An aspartate, set in a loop just ahead of a largely nonpolar helix, marks this site on a MerR HTH regulatory family protein from Bosea. The binder is an antibody Fv. All structures here are computed, and every effect on binding is a judgment drawn from a predicted interface, not a measurement.

Target: MLLPDEVRPRLKNDEAAAALGVKPDTLKAWRSRGVGPAFVRVNGAIRYDPVDIAVYLGARRVEPRA

Starting antibody: VH: QVQLQESGPGLVKPSETLSLTCTVSGGSISRGHQYWGWIRQPPGKGLEWIGSISHSGTTYYNPSLKSRVTISVDTSKNQFSLKMNSMTAADTAVYYCARIIFFKLEDVLKISIMLFDYWGQGTLVTVSS VL: QSALTQPPSVSGAPGQRVAISCTGSSAYIGAGNYVHWYQQLPRTAPKLLIYGNNTRASGVPDRFSGSQSGTSASLVITGLQPEDEADYFCQSFDQSLLAGVFGTGTKVTVL

Predicted starting complex, target first:
Amino acid sequence: MLLPDEVRPRLKNDEAAAALGVKPDTLKAWRSRGVGPAFVRVNGAIRYDPVDIAVYLGARRVEPRA
Amino acid sequence: QVQLQESGPGLVKPSETLSLTCTVSGGSISRGHQYWGWIRQPPGKGLEWIGSISHSGTTYYNPSLKSRVTISVDTSKNQFSLKMNSMTAADTAVYYCARIIFFKLEDVLKISIMLFDYWGQGTLVTVSS
Amino acid sequence: QSALTQPPSVSGAPGQRVAISCTGSSAYIGAGNYVHWYQQLPRTAPKLLIYGNNTRASGVPDRFSGSQSGTSASLVITGLQPEDEADYFCQSFDQSLLAGVFGTGTKVTVL
Repeated sequence: MLLPDEVRPRLKNDEAAAALGVKPDTLKAWRSRGVGPAFVRVNGAIRYDPVDIAVYLGARRVEPRA
Repeated sequence: QVQLQESGPGLVKPSETLSLTCTVSGGSISRGHQYWGWIRQPPGKGLEWIGSISHSGTTYYNPSLKSRVTISVDTSKNQFSLKMNSMTAADTAVYYCARIIFFKLEDVLKISIMLFDYWGQGTLVTVSS
Repeated sequence: QSALTQPPSVSGAPGQRVAISCTGSSAYIGAGNYVHWYQQLPRTAPKLLIYGNNTRASGVPDRFSGSQSGTSASLVITGLQPEDEADYFCQSFDQSLLAGVFGTGTKVTVL
């Protein structure tokens, strides 16, 4: 699908969660805790810009983990 | 807080190899969606991306320079480096190192994102006899 | 190669609005591609100013804004200040060449 020239591509919760490698409910919990990538509401619906996901993943410090 | 600092000679003779090192502080060269790269700017001219490297050694190079460029990383020293062979007067430029966010979203939109979020202060390299 | 074209210079008096265009083909601007903007103050390194077409980087005043329409992007500075005198570069990614591409650069002069 070709995107309109004036419209930034935006991801729904499930699509953003997949891009982040997390479950949709995890991403929902991040929003309620005030963490994770930036998002907007478009007509009440949660949307993520792919560049904000990229910046979140690229700018965050690598945490010690499993 | 990430800081990058270029080091290396400011004068290179024609046909010789430029060798620059970038030291990263206030953060680490680590896994993830971060790449580390080199950009140059001839005096009074624009910016040219040279290439980039991940912490694991994956490289991308500007096709116009690829035959003469090698970028390497040493994660134990938190440094990455540029070598450029066969220097000429046209290669005189300020050379910057930078942190690059490079991320591909192929699952949904087949989009790659590349942006330069931290820059070193730059080092002038003059090619002259 | 000049894949992204900007005017060589623009000028304005303090308090005025200036706009900088960045034009390219649909390979660089539009159709899901992002434009980023960098400010380069005299004798300094470039600094990320706007990313993702219109998002200000941390610490960037709200008088800077970005937009994209068609195969063109724009950086707008309102309330122009003397410290805004700098070179400004747009930047995109060439997905067919897997290469970062910078615009030709614009010098902003504060009169």

Numbering runs sequentially along each chain. H: and L: mark the heavy and light chains, and target residues have no prefix. That aspartate is Asp49, and the helix runs from Pro50 to Ala59. Each design is built on the baseline, the best so far, and compared with it.

What does L:Y34P do in CDR-L1?

Result: The calculation disfavors it. L:Tyr34 hydrogen-bonds to Asp49 and rests against Val51, whereas the proline design has no reliable pose. Proline lacks both the hydroxyl and the reach, and may also distort the loop.

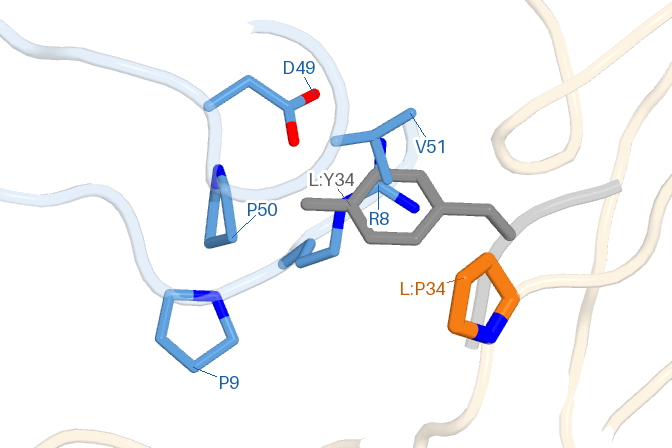
L:Y34P near Asp49 and Val51, with the old side chain gray, the new one orange and the target blue. Only one of the repeated predictions is pictured each time, with dashes for its possible hydrogen bonds; the discussion ignores those that don't recur across predictions.

How do H:H33Y, H:L109R and L:Y34F fare together?

Result: They are disfavored, and the complex becomes uncertain. In the baseline, H:His33 lies against Leu57 and H:Leu109 against Pro9. Phenylalanine cannot make the tyrosine's hydrogen bond, and arginine brings charge to a nonpolar contact, so either could contribute.

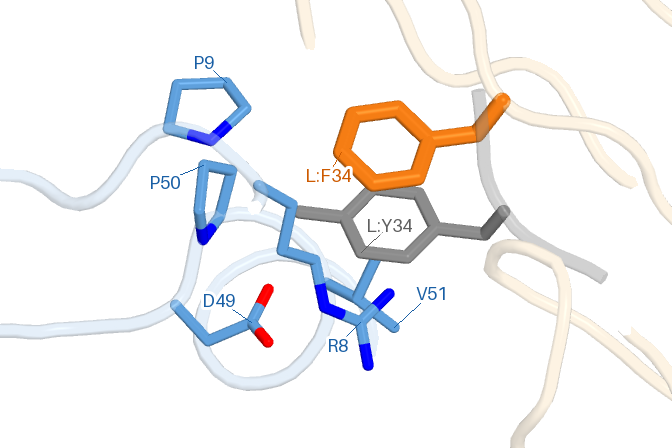
L:Y34F beside Asp49, Pro50 and Val51.

What about H:S56R in CDR-H2 with H:D107F in CDR-H3?

Result: The calculation favors this pair, which becomes the baseline. Neither original residue has a steady target contact, nor does the new arginine, but H:Phe107 settles onto helical Ala18 and Ala19. Elsewhere, H:Val108 meets Glu15 and the L:Gly70 backbone hydrogen-bonds to Glu6. A ring covering small nonpolar side chains is a plausible source of the gain, though neither mutation is tested alone.

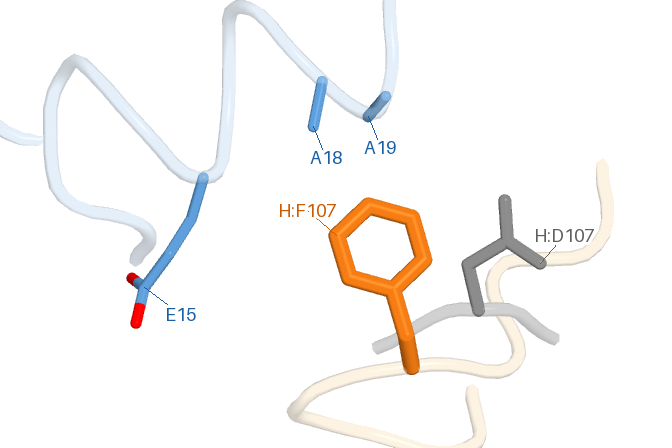
H:D107F with Glu15, Ala18 and Ala19.

How does H:I113N affect CDR-H3?

Result: It is strongly disfavored. H:Ile113 nestles against Pro50, Val51 and Ala54, and with asparagine no dependable pose emerges. These side chains offer an amide no hydrogen-bond partner, which suggests the spot needs hydrocarbon.

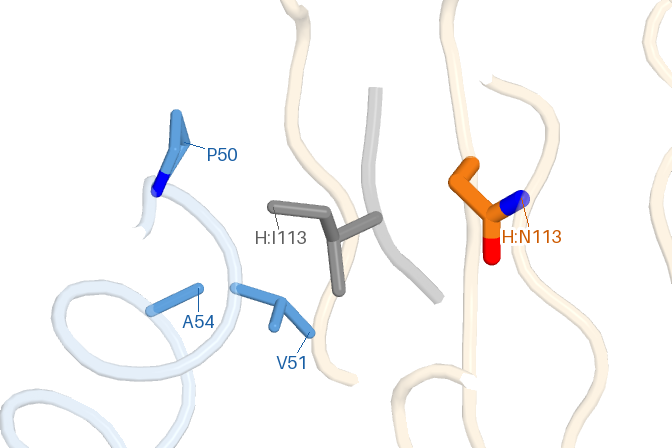
H:I113N facing Pro50, Val51 and Ala54.

Next, what happens with L:Y34E?

Result: The calculation disfavors it heavily, and the binder cannot be placed with confidence. Glutamate gives up the ring lying on Asp49 and Val51, along with the hydrogen-bond donor. Its negative charge would probably repel Asp49 too.

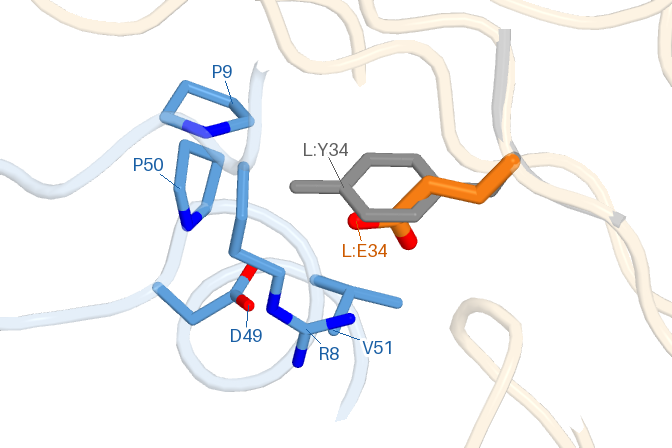
L:Y34E near Asp49 and Val51, overlaid on the earlier design's pose.

And H:S28N and H:R31K in CDR-H1, combined with L:Y34T?

Result: This design is strongly disfavored and lacks a trustworthy pose. H:Ser28 has no steady contact to lose, but H:Arg31 hydrogen-bonds to the Arg60 backbone and touches Arg61. Lysine keeps the charge with fewer donor groups, while threonine's hydroxyl probably falls short of Asp49. Their separate effects are unknown.

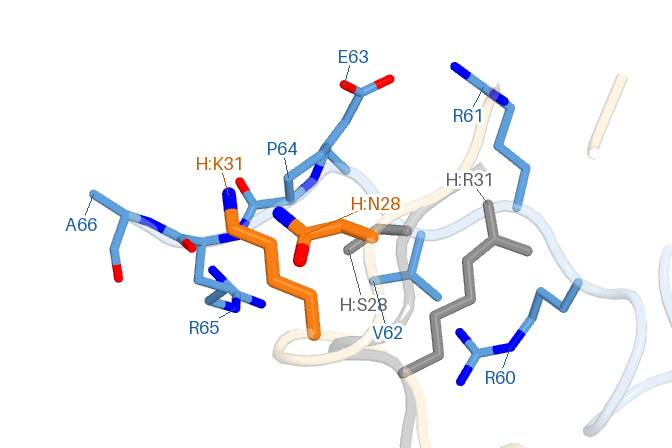
H:R31K and H:S28N near the target stretch from Arg60 to Ala66, overlaid on the earlier design's pose.

What does L:T55R do in CDR-L2?

Result: It is favored by the calculation and carried forward. Threonine has no steady hold on the target, whereas arginine forms salt bridges with Asp49 and Asp52 and lies along Val51. Pairing with these acids apparently outweighs both the nearby positive charge of Arg8 and the loss of the L:Gly70 bond to Glu6.

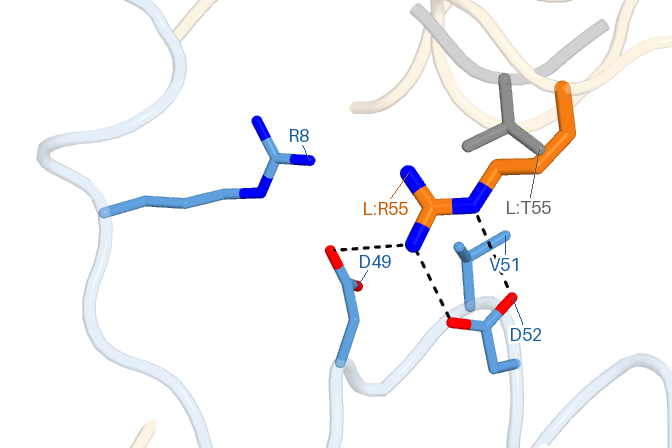
L:T55R among Arg8, Asp49, Val51 and Asp52.

Where do H:L105N and H:L115T take CDR-H3?

Result: The pair is disfavored by a wide margin, with no reliable pose. H:Leu105 sits against Leu11 and Pro50, while H:Leu115 only grazes Val55. Making the better-packed leucine polar seems the likelier cost, though the two are not separated.

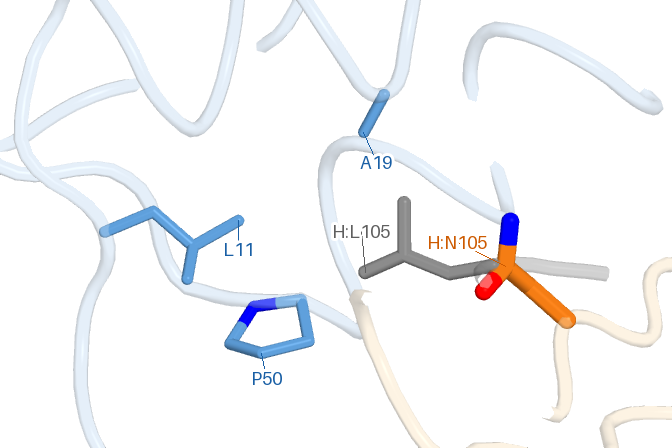
H:L105N with Leu11, Ala19 and Pro50.

What follows from H:F107L, L:Y34D and L:R55W?

Result: The calculation strongly disfavors them, leaving the pose unresolved. Leucine offers less surface to Glu15, Ala18 and Ala19. Aspartate puts an acid where tyrosine bonds to Asp49, and tryptophan cannot form the arginine's salt bridges. All could matter.

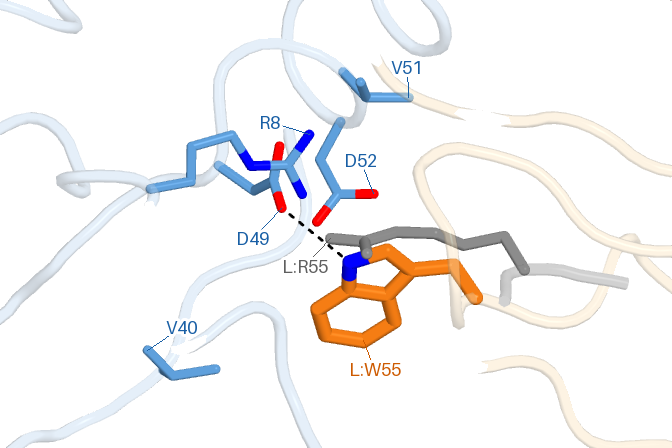
L:R55W near Arg8, Asp49, Val51 and Asp52.

How about H:S28R, H:H33Y and L:R55H?

Result: This combination is disfavored. H:Arg28 merely brushes Glu63, and H:Tyr33 keeps the contact with Leu57. L:His55 touches Val51 and hydrogen-bonds to Asp52, but the salt bridges are gone. Histidine is shorter and mostly neutral, which may explain why new light-chain contacts with Leu2, Leu3 and Glu6 do not compensate.

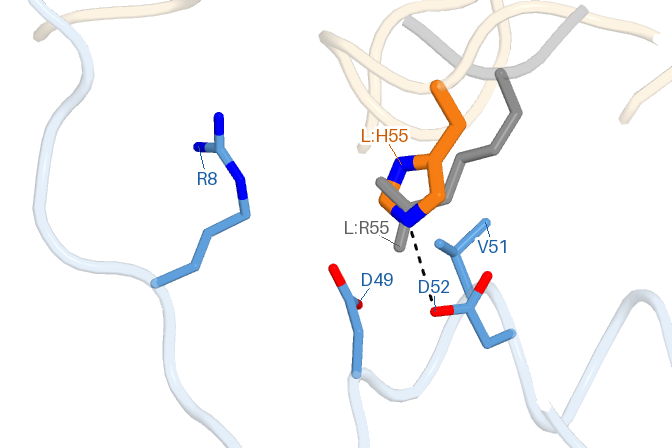
L:R55H with Arg8, Asp49, Val51 and Asp52.

What comes of pairing H:R99H with L:Y34V?

Result: The pair is heavily disfavored. H:Arg99 skims Gly58 and Ala59, and histidine skims only Gly58. Valine still touches Arg8 and Val51 but cannot hydrogen-bond to Asp49. The pose shifts, adding bonds to Arg8 and Glu6 while breaking the contacts of H:Ile101 with Val55, H:Ile113 with Pro50 and L:Arg55 with Val51. The tyrosine may help hold the binder in register.

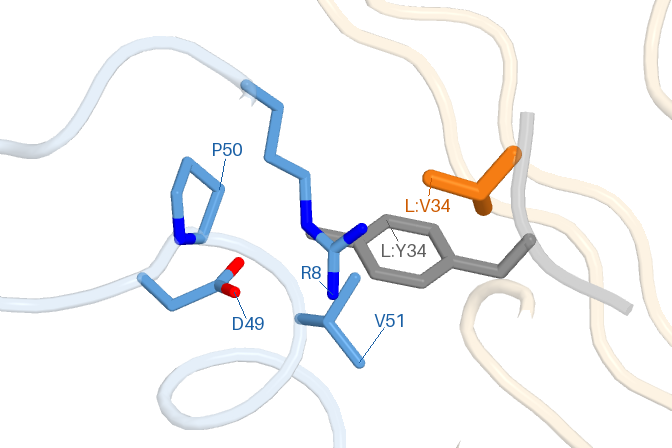
L:Y34V beside Arg8, Asp49 and Val51.

What is the effect of H:E106K and H:M114G in CDR-H3, plus L:N54S in CDR-L2?

Result: The calculation favors them, and all three join the baseline. None of these positions contacts the target steadily, before or after. Elsewhere, H:Arg31 gains a hydrogen bond to the Leu57 backbone, and L:Gln68 packs against Glu6. Loop shape or overall charge may be involved, but the contacts leave the cause open.

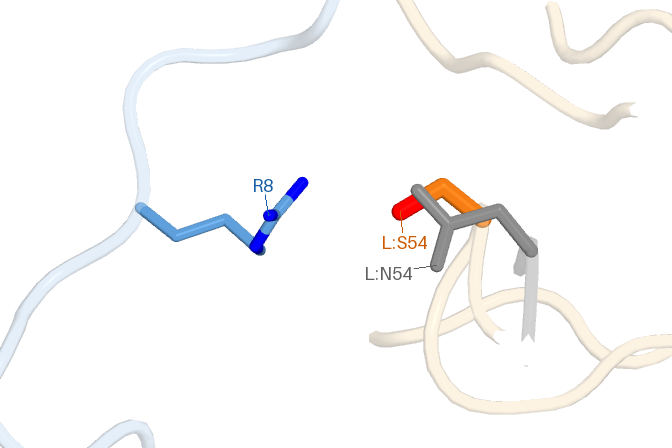
L:N54S and the target's Arg8.

How do H:R99S, H:I111N and L:N53H perform?

Result: They are strongly disfavored. The faint contact at H:99 moves to Arg61, H:111 has no steady contact in either form, and L:53 grazes Arg8 as before. Yet the pose changes: H:Leu105 leaves Leu11 for Ala19, H:Phe107 loses Ala18, and H:Arg31 loses its bond to Leu57. The mutated residues' own contacts do not explain this, so some of them may support loop structure.

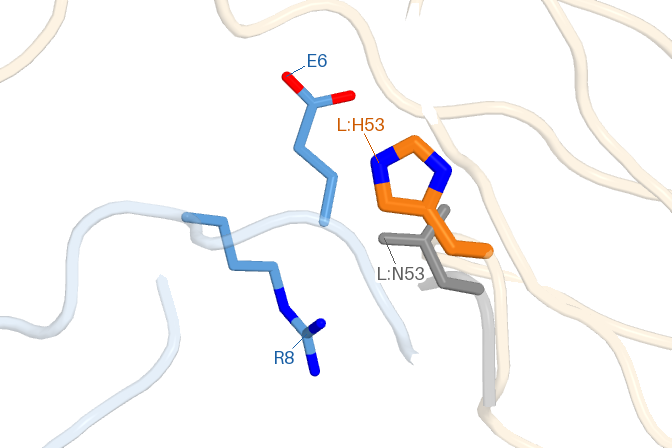
L:N53H near Glu6 and Arg8.

What happens when H:L105D accompanies L:R55L?

Result: The calculation comes out firmly against them, disfavoring the pair by a large margin. H:Asp105 lets go of Leu11 and Pro50, while L:Leu55 still touches Asp49 and Val51 but forms no salt bridge. As the pose slides, H:His33 loses Leu57 and H:Gln34 switches its backbone partner from Gly58 to Ala59. Both mutations look mismatched, putting charge on a nonpolar patch and hydrocarbon beside acids.

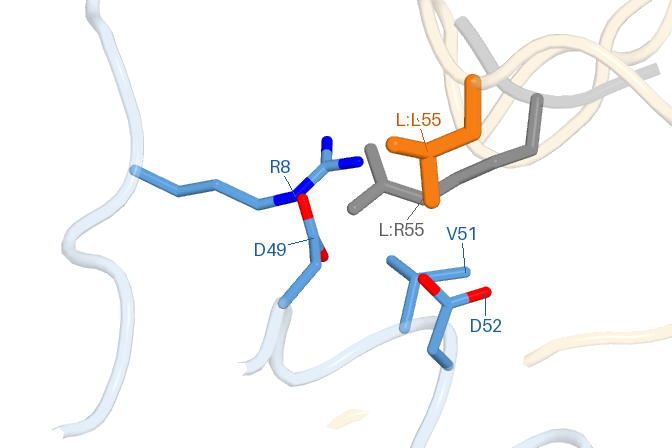
L:R55L with Arg8, Asp49, Val51 and Asp52.

What do H:R99N and L:G52R do?

Result: They are strongly disfavored, and no convincing pose remains. H:Arg99 only skims the helix end, and L:Gly52 just reaches Val51. Arginine may crowd the space that glycine leaves, or removing H:Arg99 may unsettle CDR-H3.

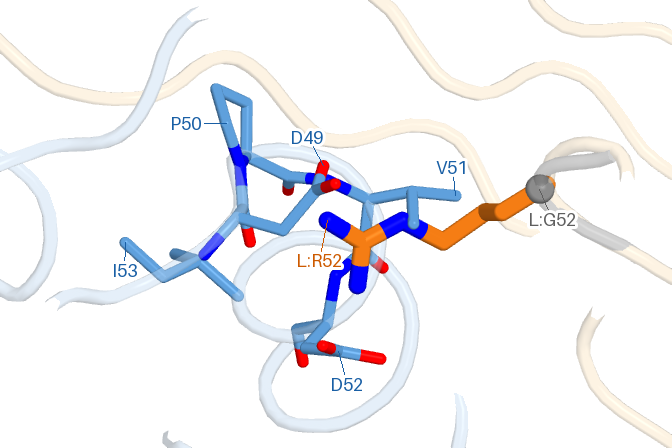
L:G52R near Asp49 through Ile53, overlaid on the earlier design's pose.

The best design carries H:S56R, H:E106K, H:D107F, H:M114G, L:N54S and L:T55R. The calculation favors it greatly over the start, and its predicted interface is confident.

Final antibody: VH: QVQLQESGPGLVKPSETLSLTCTVSGGSISRGHQYWGWIRQPPGKGLEWIGSISHRGTTYYNPSLKSRVTISVDTSKNQFSLKMNSMTAADTAVYYCARIIFFKLKFVLKISIGLFDYWGQGTLVTVSS VL: QSALTQPPSVSGAPGQRVAISCTGSSAYIGAGNYVHWYQQLPRTAPKLLIYGNSRRASGVPDRFSGSQSGTSASLVITGLQPEDEADYFCQSFDQSLLAGVFGTGTKVTVL

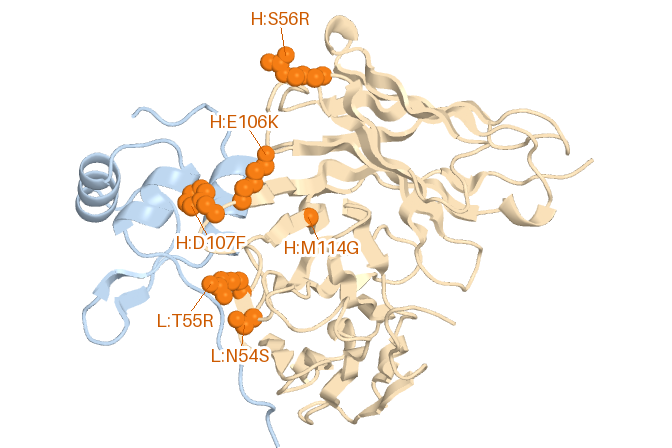
The final complex, with the target pale blue, the binder pale orange and side chains that differ from the start as orange spheres.

So what does this target want? At Asp49 and Asp52, the predictions favor a long, positive side chain, with L:Arg55 bridging both acids. They also favor L:Tyr34, whose hydroxyl reaches Asp49 while its ring covers Val51.

Along the helix, they favor hydrophobic side chains: H:Ile113 over Pro50, Val51 and Ala54, supported by H:Ile101, H:Phe103 and H:Leu105. H:Phe107 extends that cover to Ala18 and Ala19, while H:Arg31 and H:Gln34 donate hydrogen bonds to the backbone at the helix end.

The predictions argue against acids facing Asp49, any tested replacement of L:Tyr34, and a polar residue at H:113. Designs that make H:105 polar or replace L:Arg55, H:Arg99 or L:Gly52 also fall behind, though always with other mutations present, so those warnings are less certain.